# Mutants of a minibinder against a winged helix-turn-helix transcriptional regulator

The target is a winged helix-turn-helix transcriptional regulator from Coriobacteriia.

Target sequence: MPDEELLYDLADLFKVFADTTRIKILYALMGHNRCVADIAEIVGATQSAVSHQLRTLKQARLVKFQRDGKNVIYSLSDSHVYTMLAQGMTHICE

Starting binder sequence: SPAVAFIRELIRGIVEAIRQDAEDEAVEAIVQTLLAEVKKTGEESAIDILREGLEQLNRPQRRRLLAAMRKFPQLDNPVVREMRALVRRKAAQ

All structures, and all gains, losses and neutral effects described here, are computed rather than measured.

## Ala36 to Ile

Mutating Ala36 to Ile in binder helix 2 has a negative predicted effect. The alanine rests against target Met89 and Cys93, whereas the mutant has no reliably modelled binding position. A branched side chain may be too bulky here, and the starting design remains the parent.

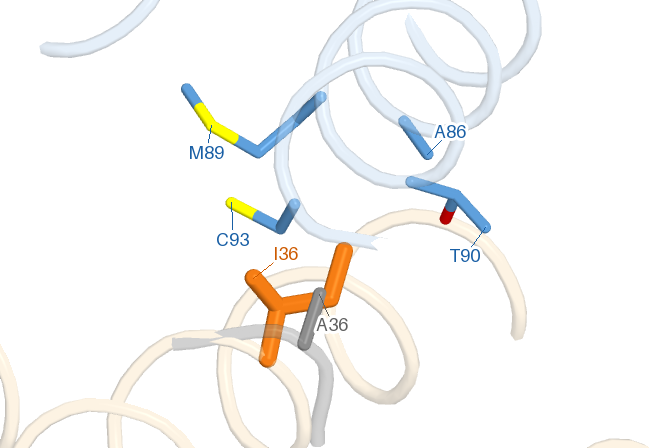
Binder Ala36 to Ile, with the old side chain gray, the new one orange, and target Ala86, Met89, Thr90 and Cys93 blue. Only one of the repeated predictions is pictured each time, with dashes for its possible hydrogen bonds; a bond that most other predictions lack is treated as absent in the text.

## Glu9 to Asn

The Glu9 to Asn mutant ranks higher and becomes the parent. In helix 1, the glutamate forms a salt bridge with target Arg34 and hydrogen bonds to target His32, one through the backbone. Asparagine keeps the His32 bonds, hydrogen-bonds to Arg34 and adds a bond to the backbone of target Tyr27. Binder Leu10 also gains contact with target Met30. The shorter amide, which can both donate and accept hydrogen bonds, appears to suit this polar site better than a carboxylate.

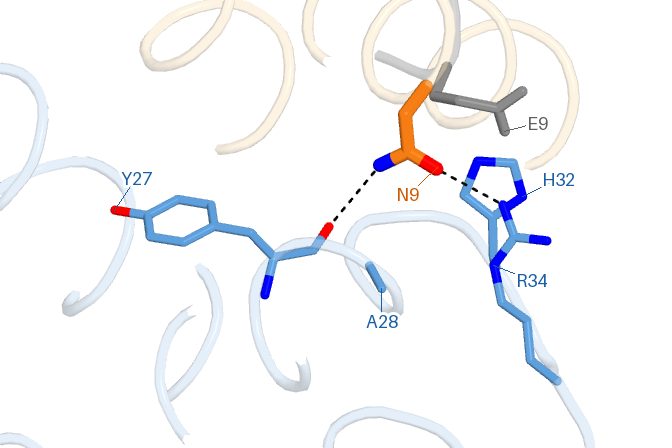
Binder Glu9 to Asn, with target Tyr27, Ala28, His32 and Arg34.

## Ala36 to Lys

With Ala36 changed to Lys, the design ranks far lower than the parent. Alanine's fit against target Met89 and Cys93 gives way to an uncertain complex. Together with the isoleucine result, this suggests little room for a larger side chain, charged or nonpolar.

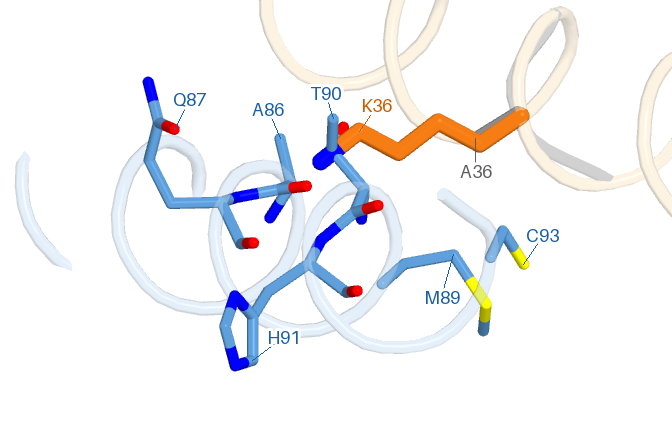
Binder Ala36 to Lys, superimposed on the parent's pose, with target residues including Met89, Thr90 and Cys93.

## Lys40 to Gln and Leu75 to Phe

Combining Lys40 to Gln with Leu75 to Phe gives a negative predicted effect. Glutamine preserves the helix 2 contact with target Cys93, and the phenylalanine, in a binder loop, lies against target Thr90, which leucine only grazes. However, binder Ala36 loses contact with target Met89. That loss may outweigh the added packing, but neither mutation can be blamed individually.

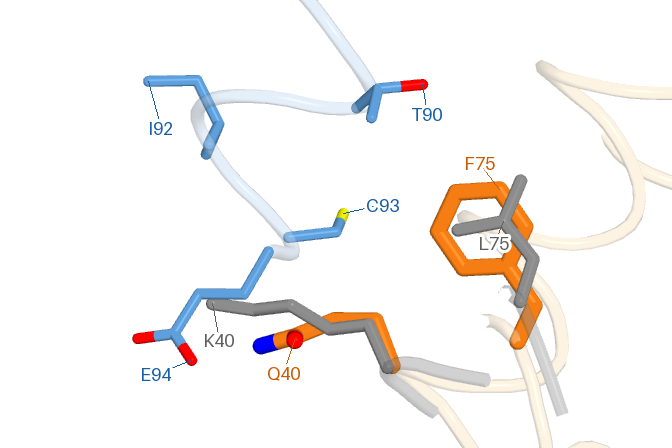
Binder Lys40 to Gln and Leu75 to Phe, with target Thr90, Ile92, Cys93 and Glu94.

## Glu16 to Tyr

The predicted effect of Glu16 to Tyr is strongly negative. This helix 1 glutamate only brushes target Gly31, yet the mutant cannot be placed with confidence. An aromatic ring might crowd the target loop, although the sparse contact does not explain so large a drop.

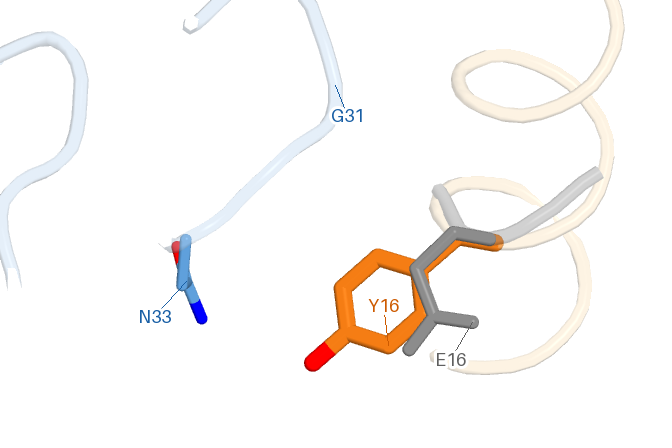
Binder Glu16 to Tyr, with target Gly31 and Asn33.

## Phe6 to Ser

Changing Phe6 to Ser lowers the rank sharply. The phenylalanine extends from helix 1 to meet target Tyr27 and Met89, and without it no dependable binding arrangement emerges. Small, polar serine probably cannot cover this hydrophobic patch.

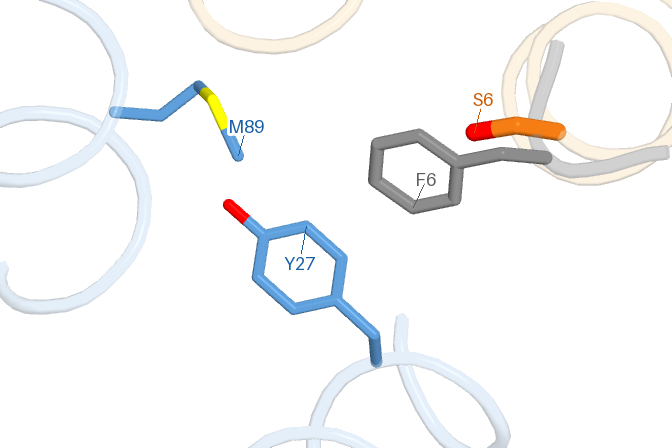
Binder Phe6 to Ser, with target Tyr27 and Met89.

## Gln32 to Thr

The Gln32 to Thr mutant ranks far below the parent. From helix 2, glutamine lies along target Ala86 and hydrogen-bonds to target Thr90, while the mutant's placement is uncertain. Threonine is also polar, but it may be too short to make that bond, and its branching near the backbone is less favorable in a helix.

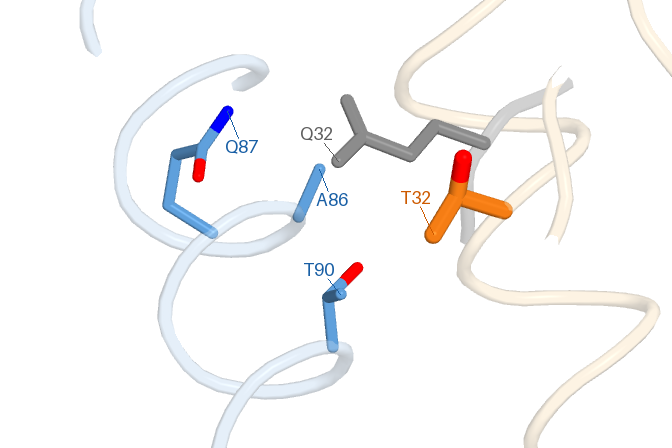
Binder Gln32 to Thr, with target Ala86, Gln87 and Thr90.

## Ala17 to Glu

Mutation of Ala17 to Glu has a large negative predicted effect. This helix 1 alanine makes no consistent contact with the target, and the mutant yields no trustworthy complex, so the contacts offer no explanation.

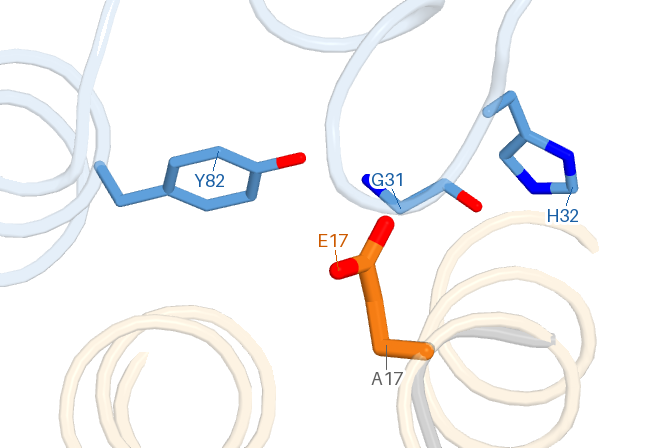
Binder Ala17 to Glu, overlaid on the parent's pose, with target Gly31, His32 and Tyr82.

## Ile30 to Thr and Gln32 to Ile

Together, Ile30 to Thr and Gln32 to Ile rank much lower. In the parent's helix 2, Ile30 nestles against target Met30 and Tyr82, and Gln32 engages target Ala86 and Thr90. The mutant's binding mode is unresolved. One mutation makes a hydrophobic contact residue polar and the other removes a hydrogen-bonding group, so either or both could be responsible.

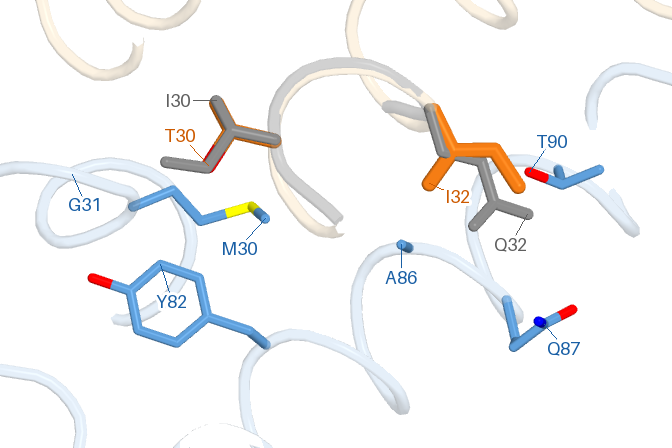
Binder Ile30 to Thr and Gln32 to Ile, superimposed on the parent's pose, with target residues including Met30, Tyr82, Ala86 and Thr90.

## Arg12 to Glu and Ala26 to Ile

Pairing Arg12 to Glu with Ala26 to Ile has a strongly positive predicted effect, and both are carried forward. Binder position 12, in helix 1, only skims target His32 with either side chain. In helix 2, isoleucine retains alanine's contact with target Tyr82 and also reaches target Ser79, while binder Glu25 and Ala29 gain packing against target Thr83. Fuller coverage of this target helix plausibly explains the gain, although neither mutation is tested alone and the charge reversal may contribute.

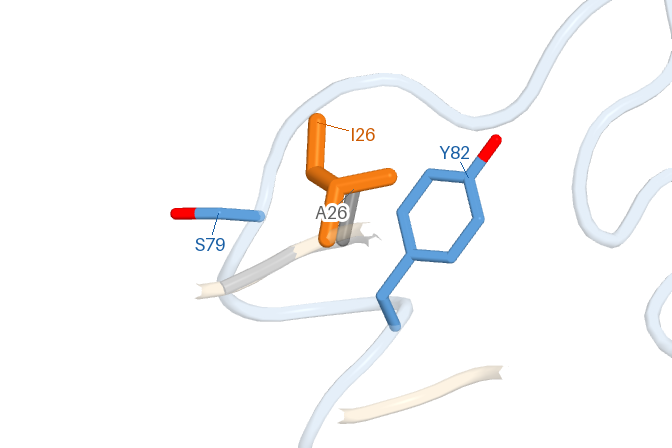
Binder Ala26 to Ile, with target Ser79 and Tyr82.

## Ala29 to Gly

The Ala29 to Gly mutant ranks far lower than the new parent. Alanine sits against target Tyr82 and Thr83, whereas glycine makes only glancing contact with target Met30, Tyr82 and Ala86. Binder Glu25 also loses its packing against Thr83. The methyl group probably fills a small space, and glycine's flexibility may additionally destabilize helix 2.

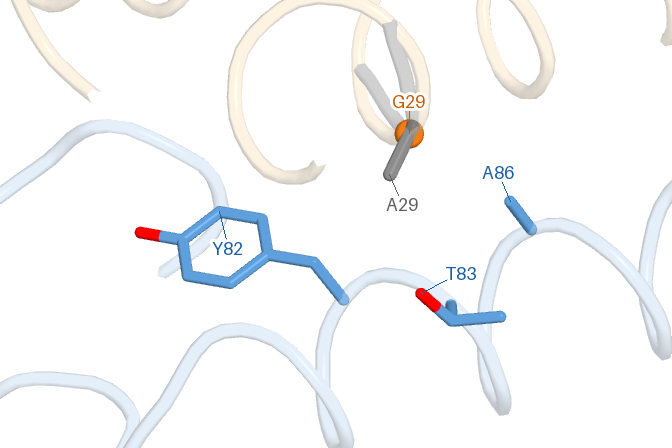
Binder Ala29 to Gly, with target Tyr82, Thr83 and Ala86.

## Glu25 to Phe

For Glu25 to Phe, the predicted effect is large and negative. The helix 2 glutamate contacts target Ser79 and Thr83, hydrogen-bonding to the serine. Phenylalanine keeps only the packing against Ser79, and binder Ile26 and Ala29 lose their contacts with Ser79 and Thr83, respectively. The bulky ring seems to disturb the fit of its neighbors.

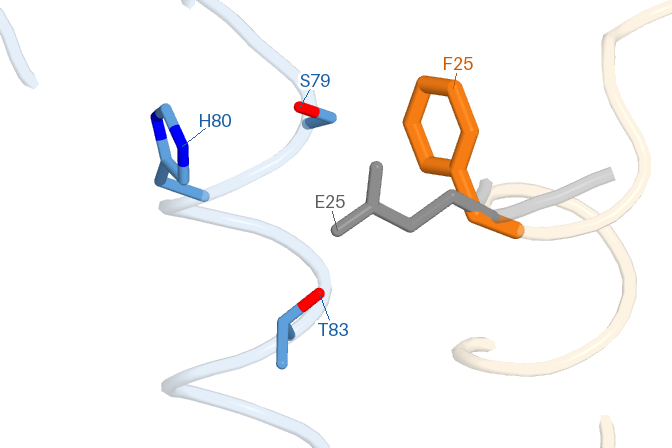
Binder Glu25 to Phe, with target Ser79, His80 and Thr83.

## Asn9 to Val

Mutating Asn9 to Val drops the design far below the parent. Asparagine hydrogen-bonds to target His32, Arg34 and the Tyr27 backbone, while the valine mutant finds no well-defined position. Valine's side chain cannot form hydrogen bonds, which suggests that this site depends on polar chemistry.

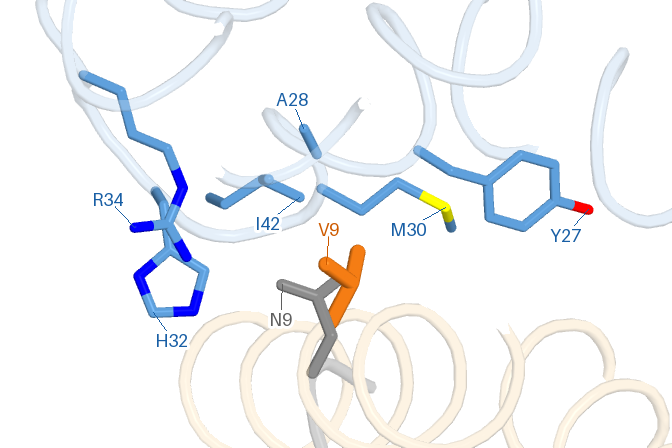
Binder Asn9 to Val, with target residues including Tyr27, His32 and Arg34.

## Glu37 to Tyr

The predicted effect of Glu37 to Tyr is positive, making this mutant the parent. Both side chains make only marginal contact from helix 2 with target Met89 and Cys93. The adjacent binder Ala36 trades its contact with Cys93 for one with target Thr90. The helix may settle a little differently, but the contacts do not clearly account for the gain.

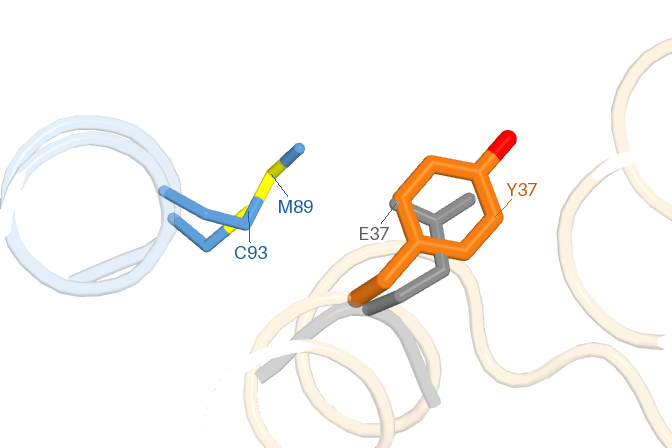
Binder Glu37 to Tyr, with target Met89 and Cys93.

## Glu25 to Ser

The Glu25 to Ser mutant ranks about level with the parent, which is retained. Glutamate's hydrogen bond and packing with target Ser79 dwindle to a faint contact. These interactions thus appear dispensable, and the earlier phenylalanine penalty more likely reflects bulk than a missing bond.

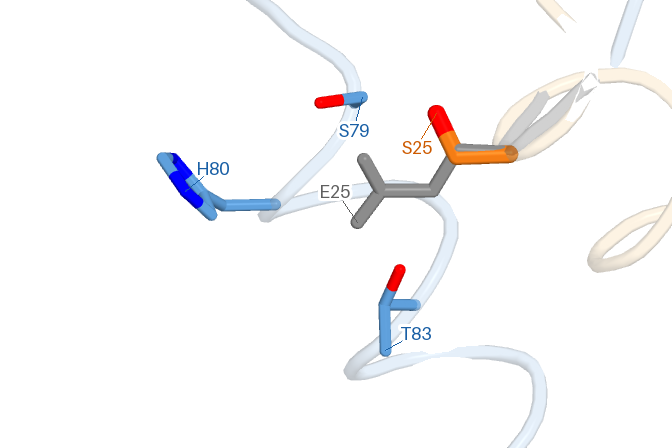
Binder Glu25 to Ser, with target Ser79, His80 and Thr83.

## Ile26 to Trp

Changing Ile26 to Trp lowers the rank. Tryptophan keeps isoleucine's contacts with target Ser79 and Tyr82 and extends to target Asp78. Wider contact need not mean a better fit: the large ring may sit awkwardly or shield the aspartate's charge from water.

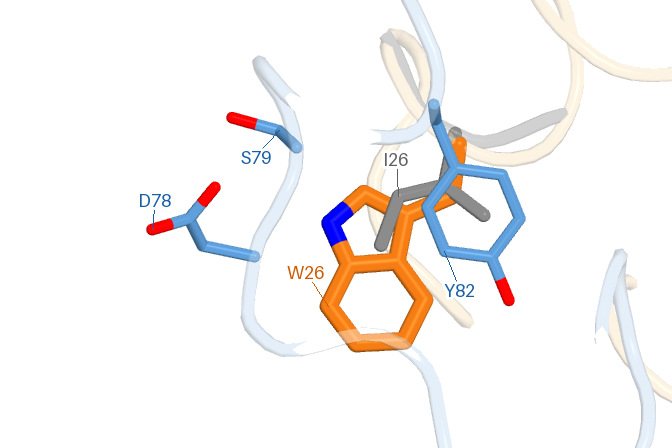
Binder Ile26 to Trp, with target Asp78, Ser79 and Tyr82.

## Leu75 to Asp

The predicted effect of Leu75 to Asp is roughly neutral, and the parent is unchanged. Leucine scarcely reaches target Thr90, and aspartate has no persistent target contact. This loop position appears to contribute little to the interface.

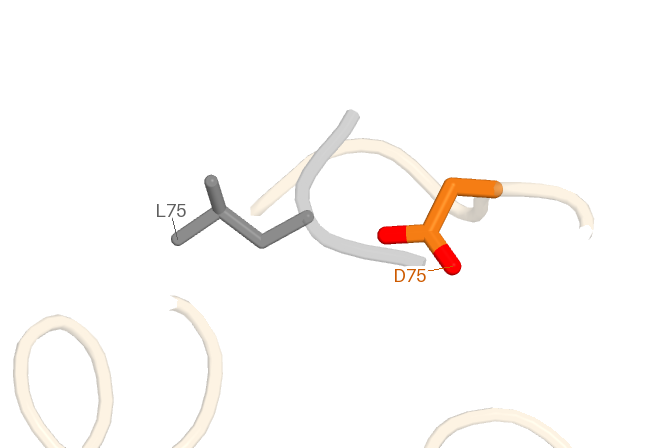
Binder Leu75 to Asp, with the parent overlaid on the mutant's pose and no target residue near enough to draw.

## The design with Asn9, Glu12, Ile26 and Tyr37

The best design carries Glu9 to Asn, Arg12 to Glu, Ala26 to Ile and Glu37 to Tyr. It ranks far higher than the starting design, and its interface is predicted with confidence.

Final binder sequence: SPAVAFIRNLIEGIVEAIRQDAEDEIVEAIVQTLLAYVKKTGEESAIDILREGLEQLNRPQRRRLLAAMRKFPQLDNPVVREMRALVRRKAAQ

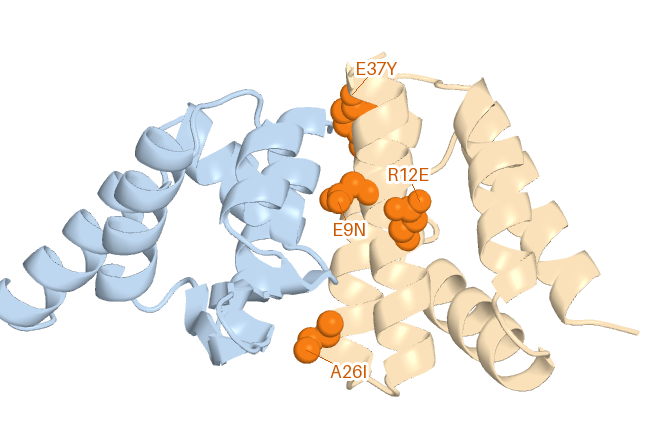
The whole final complex, with the target pale blue, the binder pale orange and side chains that differ from the start as orange spheres.

## What the predictions favor

On binder helix 1, the predictions favor a large hydrophobic residue, Phe6, against target Tyr27 and Met89. They also favor a short amide, Asn9, bonded to target His32, Arg34 and the Tyr27 backbone. Binder Leu10 adds packing against target Met30, and binder Gly13 makes a backbone hydrogen bond to target His32.

On binder helix 2, side-chain size appears central. Medium hydrophobic residues, Ile26 and Ile30, meet target Tyr82, while alanine suits positions 29 and 36. The long, polar Gln32 reaches target Thr90. Binder Thr33 contacts target Tyr27, Met30 and Met89, and binder Lys40 contacts target Cys93, though neither is varied alone. At the binder's periphery, Tyr37 is preferred to glutamate, Glu12 is supported only alongside Ile26, and Ser25 and Asp75 are tolerated.

The predictions argue against bulky aromatics at binder positions 16, 25 and 26, larger residues at 36, glutamate at 17 and glycine at 29. They also disfavor replacing Phe6 with a small polar residue or giving up the amides of Asn9 and Gln32.